# Fitting an antibody to Leishmania ecotin-like protein 1

This site on ecotin-like protein 1 from Leishmania infantum posed a mixed chemical problem. It consisted mostly of loops, where exposed backbone and charged side chains lay among aromatic rings and a hydrophobic stretch of strand. A binder had to cover the greasy parts while giving the polar groups partners in place of water.

Target sequence: MSYCKIEAPYPTAEAGEKRIIFALDPKGDEAEQEQYMLQLIPGRVLEMSRNDAANHQTLGGSIEQHTVEGWGAKFFHVKLAKQAASTLMHVHDEDHSEKVRKFVAMPNPPLFPYRSRCPVVVYLPNDAELRYGIWCGGQQMQAVTE

Starting antibody Fv, heavy and light variable domains: VH: QVQLQESGPGLVKPSETLSLTCTVSGFTSTVYAIHWVRQAPGKGLEWLGVILSNGHADYNTPFTSRLTISVDTSKNQFSLKLSSVTAADTAVYYCARFDFEDPSHWGQGTLVTVSS VL: EIVLTQSPDFQSVTPKEKVTITCRASQSVGNALHWYQQKPDQSPKLLIKHATTLVSGIPSRFSGSGSGTDFTLTINSLEAEDAATYYCQQNKGDPETFGQGTKLEIK

Structure prediction before any mutation:
């Protein structure tokens, strides 16, 4: 089987954006198809008070999947808000706690097929950070028995 | 300043295994592909196979039974092994790197002669 | 396997003239066709990628055109240093293949 061509004419990153490219560890074609998923987790490292950091924050955004025409090579384009949203009301008091840096992720980071034969190509804002997770949990099917 | 250098024995006896190493340096990315290409004296270029930096390899069909391409990322080394060689395998062997943003880079090549 | 047929096999050319080398694929390769230059006792050097994109650092007198099955490498105003063998290469199909080569010599 052929690997996906990394020589495909992936688009140039637009102004204000960067392109990240990484490869996944091989797990075997069948296992990858049946047992593994890739989770892309874009976000920003934001400075905030320690008290604010104790609250849950998210950054609105989306991940679009695209294909290089004629090549079948896939890439992801991330849109990400600049300002975080909090799940808790913050009262209008002065916060004197020390400032900390916290990674604030896009909500509900989506899952994608795990394919180590293809590079993972992601475009995102220059000031954003891409993290990722590997999900493994596809088990052999079991019949429900009485 | 990506650099590639092939190395290995220049003479191999028929029926034995040809073994080559491509040492790479100057990379700024962890994702790349190393291609192996050979050129018999006075002849054109023949694609042998490719390996992605994560270890996935694909081979030209006539070579699938006797060619192995592998990687040792701790040493920045890529290996080619071609078993059961004959005089038809006499060639200059190249490794080459492509990536998304840079021109392709080729090693200078190493001549391997198959002779008893 | 996708066969790439170059024309001509050999050409002797006067400096400053325009040179055209063609490559025909036995089946469509889209824009997955690339041009290389190889000088004697040297490794190949990529000139044009994806049929038409000039590689950084390659002189602008080189250009590529075509898509699908018919491709052309053009050298506008040939220079002495351009004496070499030129190859097209496709990576659409499996296996990847090269053309047979076109040798250019300077008169």
């Amino acid at each position: 089987m052929s690997y996906c061509k990394i020589e495909a004419p992936y688009p140039t990153a637009e102004a204000g954006e960067k392109r990240i490219i990484f490869a996944l560890d091989p797990k075997g074609d069948e296992a990858e198809q049946e047992q593994y998923m890739l989770q892309l987790i874009p976000g920003r490292v934001l400075e905030m008070s320690r008290n604010d950091a104790a609250n849950h924050q998210t950054l609105g955004g989306s991940i679009e999947q695209h294909t290089v025409e004629g090549w079948g090579a896939k890439f992801f384009h991330v849109k990400l808000a600049k300002q975080a949203a909090s799940t808790l009301m913050h009262v209008h008091d002065e916060d004197h706690s020390e400032k900390v840096r916290k990674f604030v992720a896009m909500p509900n980071p989506p899952l994608f097929p795990y394919r180590s034969r293809c590079p993972v190509v992601v475009y995102l804002p220059n000031d954003a950070e891409l993290r990722y997770g590997i999900w493994c949990g596809g088990q052999q099917m079991q019949a429900v028995t009485e | 300043q990506v650099q590639l250098q092939e190395s290995g024995p220049g003479l191999v006896k028929p029926s034995e295994t040809l073994s080559l190493t491509c040492t790479v340096s100057g990379f700024t990315s962890t994702v790349y592909a190393i291609h192996w290409v050979r050129q018999a004296p006075g002849k054109g270029l023949e694609w042998l196979g490719v390996i992605l930096s994560n270890g996935h390899a694909d081979y030209n069909t006539p070579f699938t039974s006797r060619l192995t391409i592998s990687v040792d990322t701790s040493k920045n080394q890529f290996s080619l092994k071609l078993s059961s060689v004959t005089a038809a395998d006499t060639a200059v062997y190249y490794c080459a790197r492509f990536d998304f943003e840079d021109p392709s880079h080729w090693g200078q090549g190493t001549l391997v002669t198959v002779s008893s | 396997e996708i066969v790439l047929t170059q024309s001509p096999d050999f050409q002797s050319v006067t400096p400053k003239e325009k040179v055209t080398i063609t490559c025909r694929a036995s089946q469509s390769v889209g824009n997955a066709l690339h041009w290389y230059q190889q000088k004697p006792d040297q490794s190949p050097k990529l000139l044009i990628k994806h049929a038409t994109t000039l590689v950084s650092g390659i002189p602008s007198r080189f250009s590529g055109s075509g898509s699908g099955t018919d491709f052309t490498l053009t050298i506008n105003s040939l220079e002495a240093e351009d004496a070499a063998t030129y190859y097209c290469q496709q990576n659409k199909g499996d296996p990847e293949t090269f053309g047979q080569g076109t040798k250019l010599e300077i008169k």

Every structure and binding outcome here was computed, not measured. Numbering is sequential along each chain; antibody residues are marked heavy or light, and unmarked residues are the target's. At each step, a script made replacements in the best design so far, the parent, and they were carried forward only where stated.

Step 1. Heavy A33V+V50F+N54Y+F98N involved all three heavy loops. Heavy A33 had grazed the target, heavy V50 had touched Y3, heavy F98 had touched E7, and heavy N54 had hydrogen-bonded to the L24 and S116 backbone. It would seem that the set left predicted affinity far lower. No reliable pose emerged, so crowding and lost hydrogen bonds were only possible explanations.

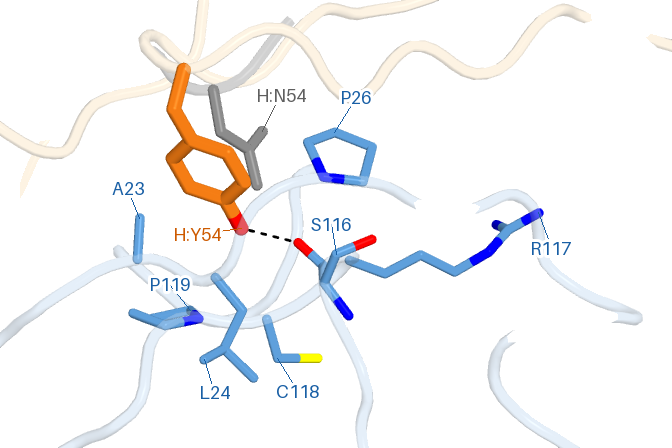
Heavy N54Y near L24, P26 and S116, with the old side chain gray, the new one orange and target residues blue. In every panel, a dashed line is a polar contact in that particular model; the text counts only contacts that most of the models share.

Step 2. In heavy T28S+I34F with light N31I, only light N31, in CDR-L1, had made steady contact, hydrogen-bonding to W71. The change seemed to hurt predicted binding. The isoleucine lay against P9 instead, and its inability to hydrogen-bond may have contributed.

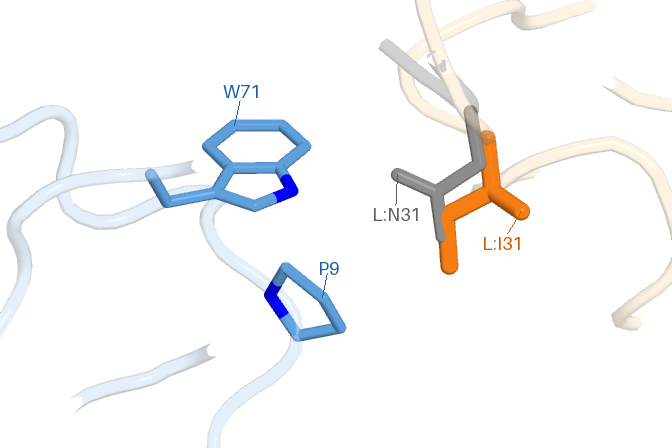
Light N31I beside P9 and W71.

Step 3. Heavy H35E replaced a CDR-H1 histidine that had hydrogen-bonded to E7. The modelled interaction kept roughly the parent's strength. Two acids now sat close together, and heavy Y32 took over from heavy V31 against I21 and F22, perhaps offsetting the repulsion.

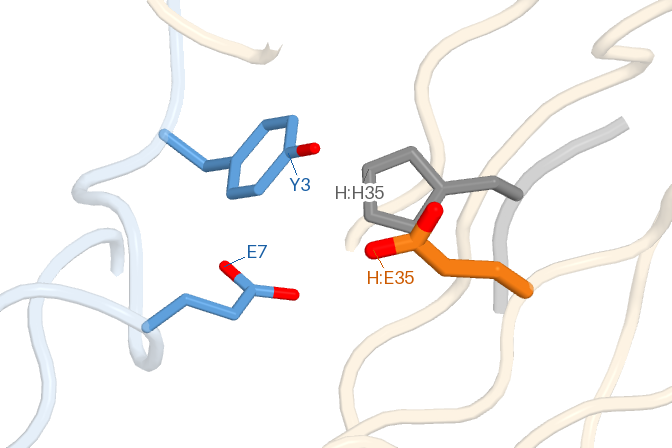
Heavy H35E beside Y3 and E7.

Step 4. Heavy A57T altered a CDR-H2 residue with no lasting target contact. Swapping it in gave a stronger predicted binder, which became the parent. Threonine only brushed R117, while heavy F100 reached V121, and polar links from heavy D58 to R117 and light D94 to S2 disappeared. These contacts did not clearly explain the gain.

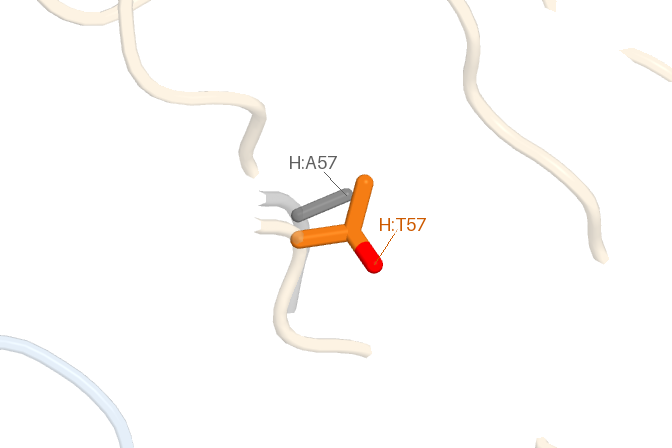
Heavy A57T, with no target residue near enough to draw.

Step 5. Heavy F100L replaced a CDR-H3 ring nestled among I6, Y10, I21, P119 and V121. The variant was predicted to bind about equally well. Leucine kept I6, Y10 and I21, suggesting that this hydrophobic patch did not require an aromatic partner.

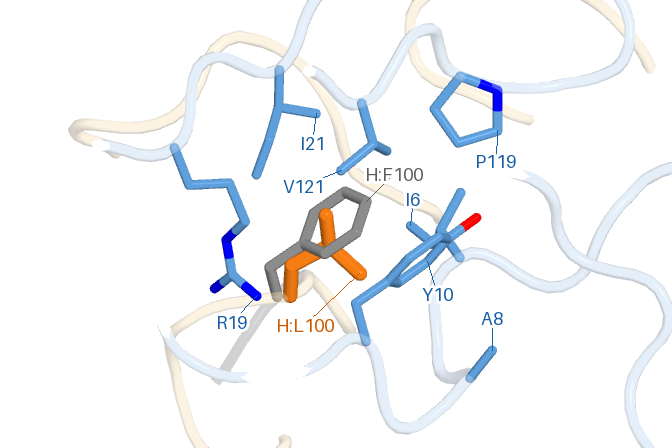
Heavy F100L among I6, Y10, I21, P119 and V121.

Step 6. Heavy A33S+T57A+S104D came with light V55E. Heavy A33 had rested on I6 and heavy T57 had brushed R117; the others had no steady contact. Predicted binding went down, although heavy S33 added a hydrogen bond to E7. Undoing step 4 probably contributed.

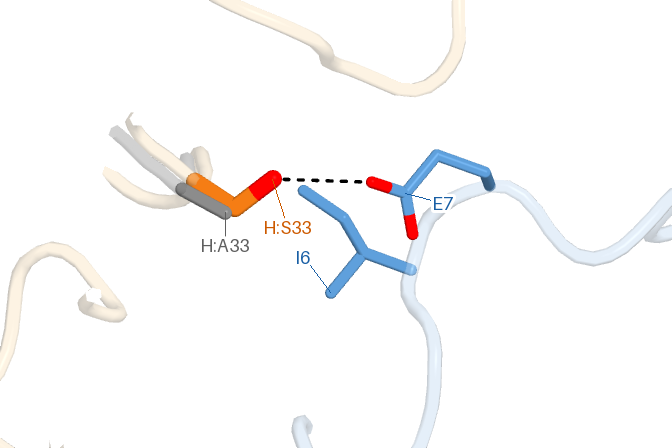
Heavy A33S beside I6 and E7.

Step 7. Heavy V31I+A33F+H56W enlarged three side chains. Heavy V31 had covered I21, F22 and A23, and heavy A33 had met I6. Heavy H56, in CDR-H2, had lain against P26 and R117 while hydrogen-bonding to S116. Predicted affinity appeared to end up far lower. The pose shifted and tryptophan met Y3 and R117 without the S116 bond, suggesting that the added bulk fitted poorly.

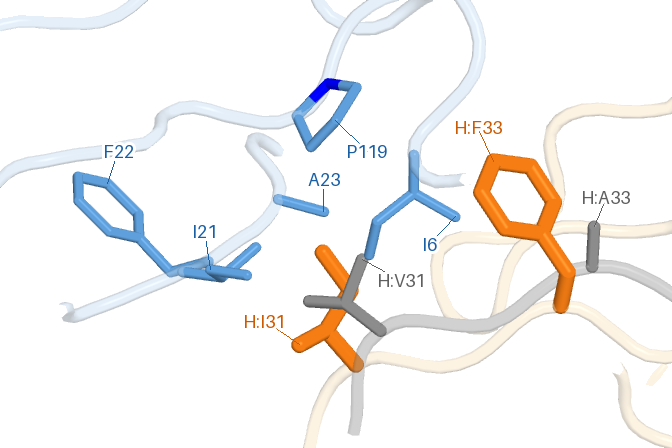
Heavy V31I+A33F near I6, I21, F22 and A23.

Step 8. Heavy V31I+Y32M+E101W came with light N91Y. Heavy V31 had covered the I21 strand, heavy Y32 had grazed I6, heavy E101 had formed a salt bridge with R19, and light N91 had touched W71. The change seemed to do little to predicted binding. In a shifted pose, methionine reached the strand as isoleucine left it, tryptophan covered Y10, R19 and I21, and tyrosine added E7. New packing may have balanced lost polar bonds.

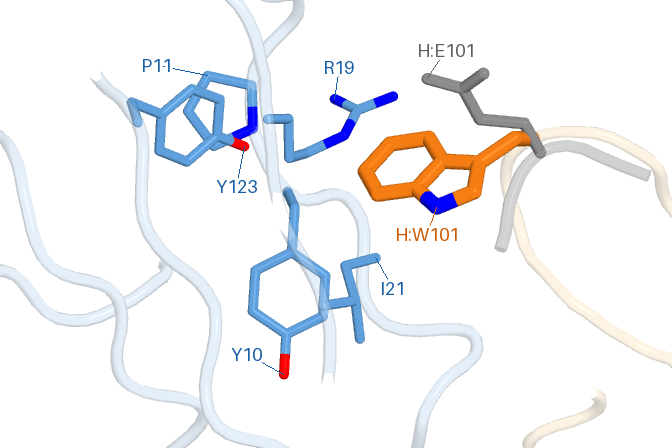
Heavy E101W near Y10, R19 and I21.

Step 9. Heavy F98A+F100L+P103V reworked CDR-H3, where heavy F98 had touched E7, heavy F100 the hydrophobic patch, and heavy P103 nothing consistently. The modelled interaction gained a little strength, making this the parent. Alanine still reached E7, leucine held most of the patch, and valine made no steady contact. Since heavy F100L alone had been neutral, the gain probably involved the other replacements.

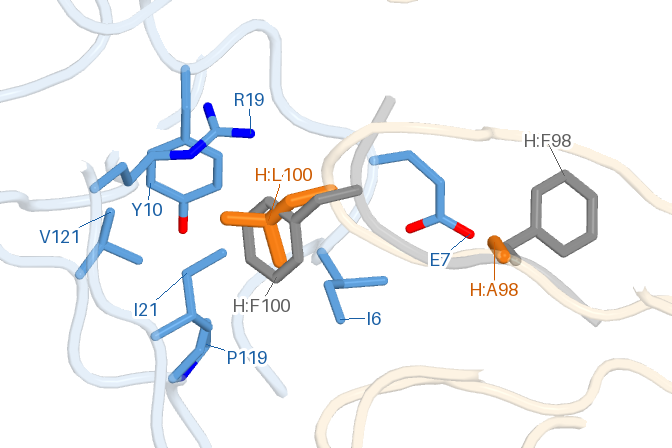
Heavy F98A+F100L near I6, E7, Y10 and I21.

Step 10. Heavy L52R replaced a CDR-H2 leucine lying against Y3 and R117. Swapping it in left a far weaker predicted binder. Arginine bonded to the Y3 backbone, but the pose moved and heavy V50 lost Y3. A long, positive side chain probably fitted badly beside the positive R117.

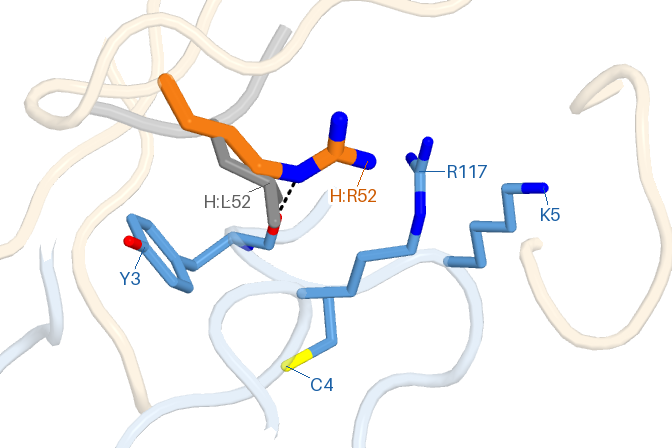
Heavy L52R near Y3, K5 and R117.

Step 11. In heavy T30P+H56N with light G30N, only heavy H56 had engaged the target, at P26, S116 and R117. The variant was predicted to bind worse. Proline grazed I21, heavy N56 bonded to S116, and light N30 bonded to the G70 backbone. However, heavy V50 and heavy L52 both lost Y3, which may have outweighed those bonds.

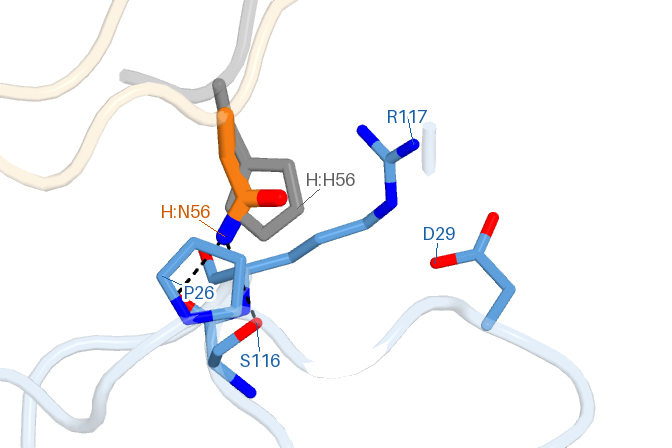
Heavy H56N beside P26, S116 and R117.

Step 12. Heavy N54T+A98Y+L100F+V103E changed, respectively, the partner of the L24 and S116 backbone, a contact with E7, the hydrophobic patch's leucine and a noncontacting valine. Computed binding stayed about level. Threonine kept P26 but lost the backbone bonds, tyrosine still met E7, and heavy F100 added P119 and a backbone hydrogen bond to R19. Gains and losses may have cancelled.

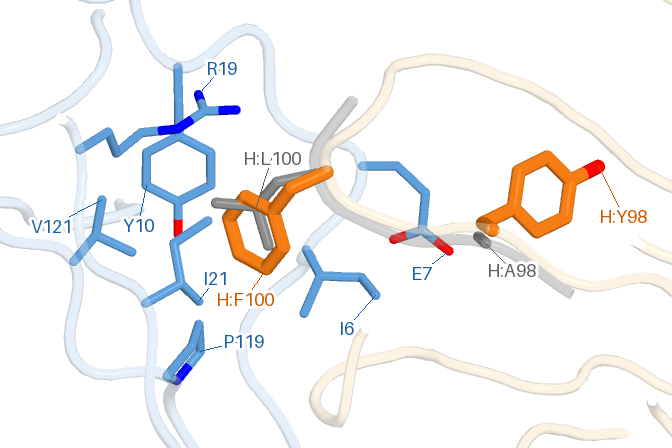
Heavy A98Y+L100F near E7, Y10, R19 and P119.

Step 13. Heavy V50W+N54I+A98N came with light E96Q. The heavy residues had engaged Y3, the L24 and S116 backbone, and E7, respectively, while light E96, in CDR-L3, had bonded to Y3 and paired with K5. It would seem that the set left predicted affinity far lower. The pose was too uncertain to interpret, though the heavy replacements resembled those of step 1.

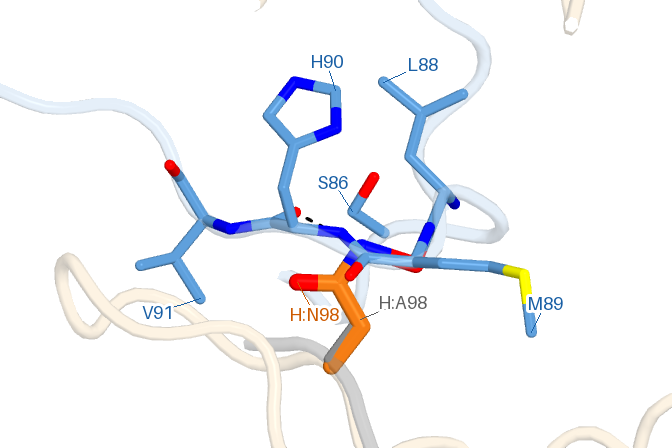
Heavy A98N, with the old binder laid onto the new pose, near L88, M89 and H90.

Step 14. Heavy A33S+D99A came with light G30N+K92R. Both heavy residues had grazed I6, light G30 had lacked steady contact, and light K92 had bonded to the G70 backbone. The change seemed to help predicted binding slightly, and the variant became the parent. The heavy positions still only grazed I6, while light N30 and light R92 both bonded to G70 and the light N91 backbone bonded to K5. These polar contacts may have helped collectively.

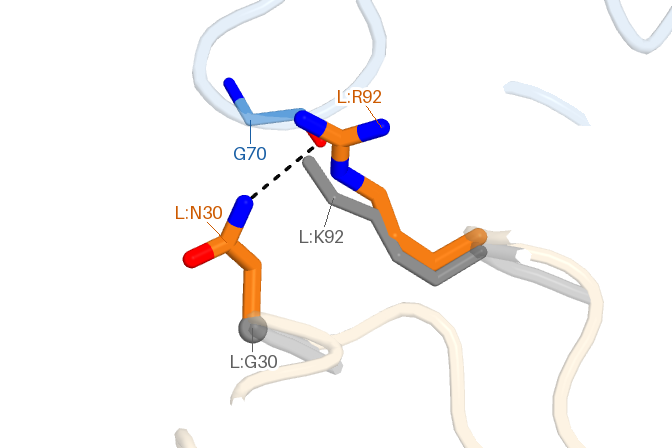
Light G30N+K92R beside G70.

Step 15. Heavy H56N+A98G+L100F with light N30G altered the contacts at S116, E7, the hydrophobic patch and G70, respectively. The modelled interaction lost much of the parent's strength. Asparagine still bonded to S116 and phenylalanine covered the patch, but heavy G98 scarcely reached E7 and light G30 released G70. Losing the histidine ring and loosening loops with glycine may both have mattered.

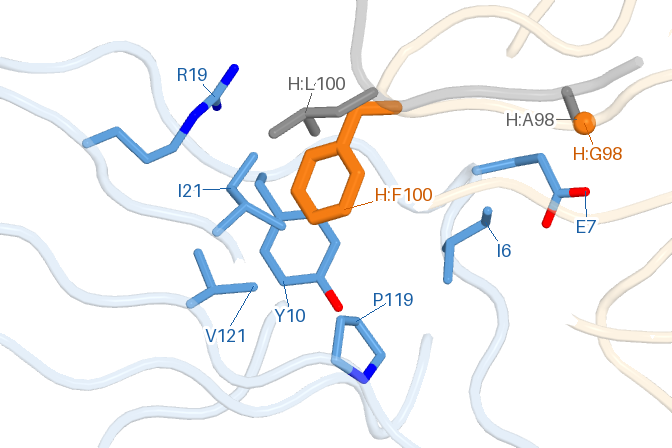
Heavy A98G+L100F near I6, E7, Y10 and I21.

Step 16. Light N30G alone removed the CDR-L1 asparagine bonded to the G70 backbone. The variant was expected to bind about as well as the parent. That contact vanished, so it was apparently dispensable and unlikely by itself to explain step 14 or 15.

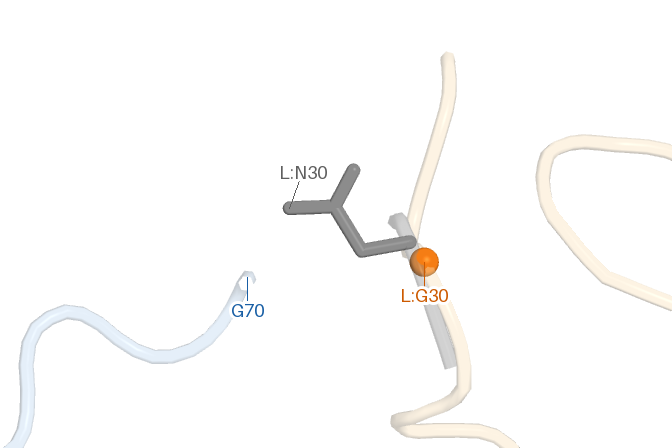
Light N30G beside G70.

Step 17. Heavy H56N came with light N31K+N91G. Heavy H56 had bonded to S116, both light asparagines had engaged W71, and the light N91 backbone had bonded to K5. Predicted binding fell. Heavy N56 retained S116, but lysine only skimmed W71 and glycine only skimmed K5. A looser hold on W71 plausibly contributed.

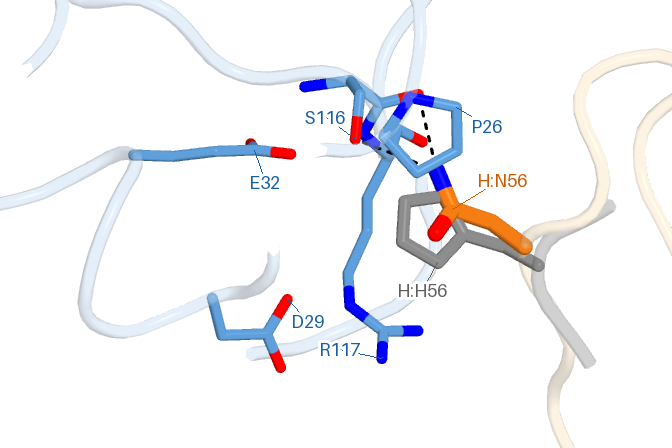
Heavy H56N near P26, D29, S116 and R117.

Step 18. Heavy H56G+L100F with light N30G+N31T changed the partners of the S116 loop, the hydrophobic patch, G70 and W71, respectively. Swapping these in left a far weaker predicted binder. Phenylalanine kept the patch and threonine kept the W71 bond, while light G30 lost G70 and heavy G56 merely grazed P26. Given steps 5 and 16, the missing histidine was the leading suspect.

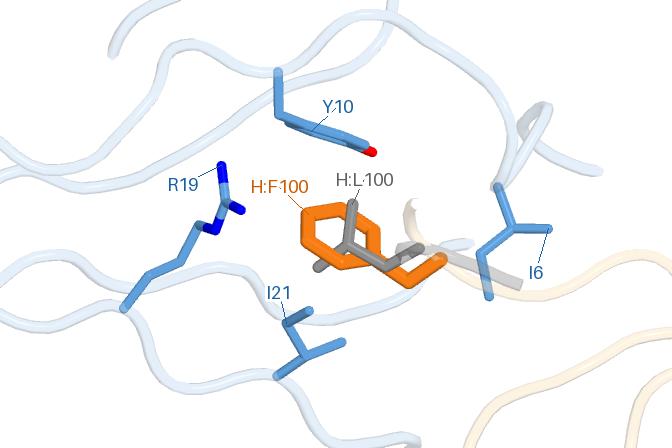
Heavy L100F among I6, Y10, R19 and I21.

The best design came from step 14 and carried heavy A33S+A57T+F98A+D99A+F100L+P103V with light G30N+K92R. It was predicted to bind far better than the start, with a confidently modelled interface.

Final sequence: VH: QVQLQESGPGLVKPSETLSLTCTVSGFTSTVYSIHWVRQAPGKGLEWLGVILSNGHTDYNTPFTSRLTISVDTSKNQFSLKLSSVTAADTAVYYCARAALEDVSHWGQGTLVTVSS VL: EIVLTQSPDFQSVTPKEKVTITCRASQSVNNALHWYQQKPDQSPKLLIKHATTLVSGIPSRFSGSGSGTDFTLTINSLEAEDAATYYCQQNRGDPETFGQGTKLEIK

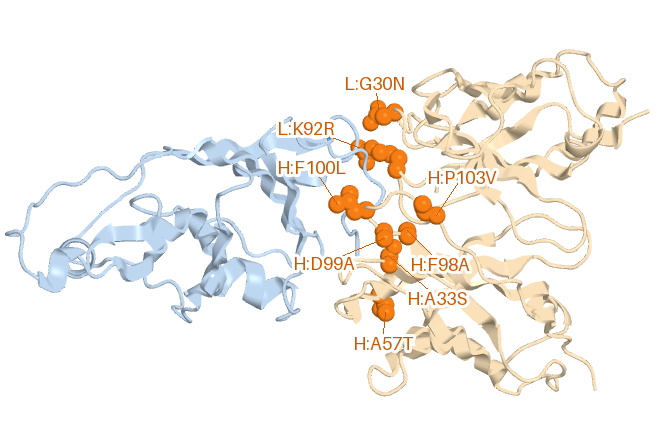
The final complex, with the target pale blue, the binder pale orange and side chains that differ from the start as orange spheres.

For this target, the predictions favored a closely fitted CDR-H2: aliphatic heavy V50 and heavy L52 against Y3, a small polar residue at heavy 54, and histidine at heavy 56 against P26, S116 and R117. Every variant lacking that histidine fared worse, although it was never replaced alone. Threonine was favored over alanine at heavy 57, despite little direct contact.

Elsewhere, the predictions accepted leucine or phenylalanine at heavy 100 against I6, Y10 and I21. They favored designs that kept light N31 and light N91 around W71, and the best design placed the acidic light D94 and light E96 beside K5. They argued against arginine at heavy 52 and, less certainly, against large aromatics at heavy 33 or 50 and glycine or asparagine at heavy 98, all tried only in combinations. An extra hydrogen bond was no guarantee of better predicted binding.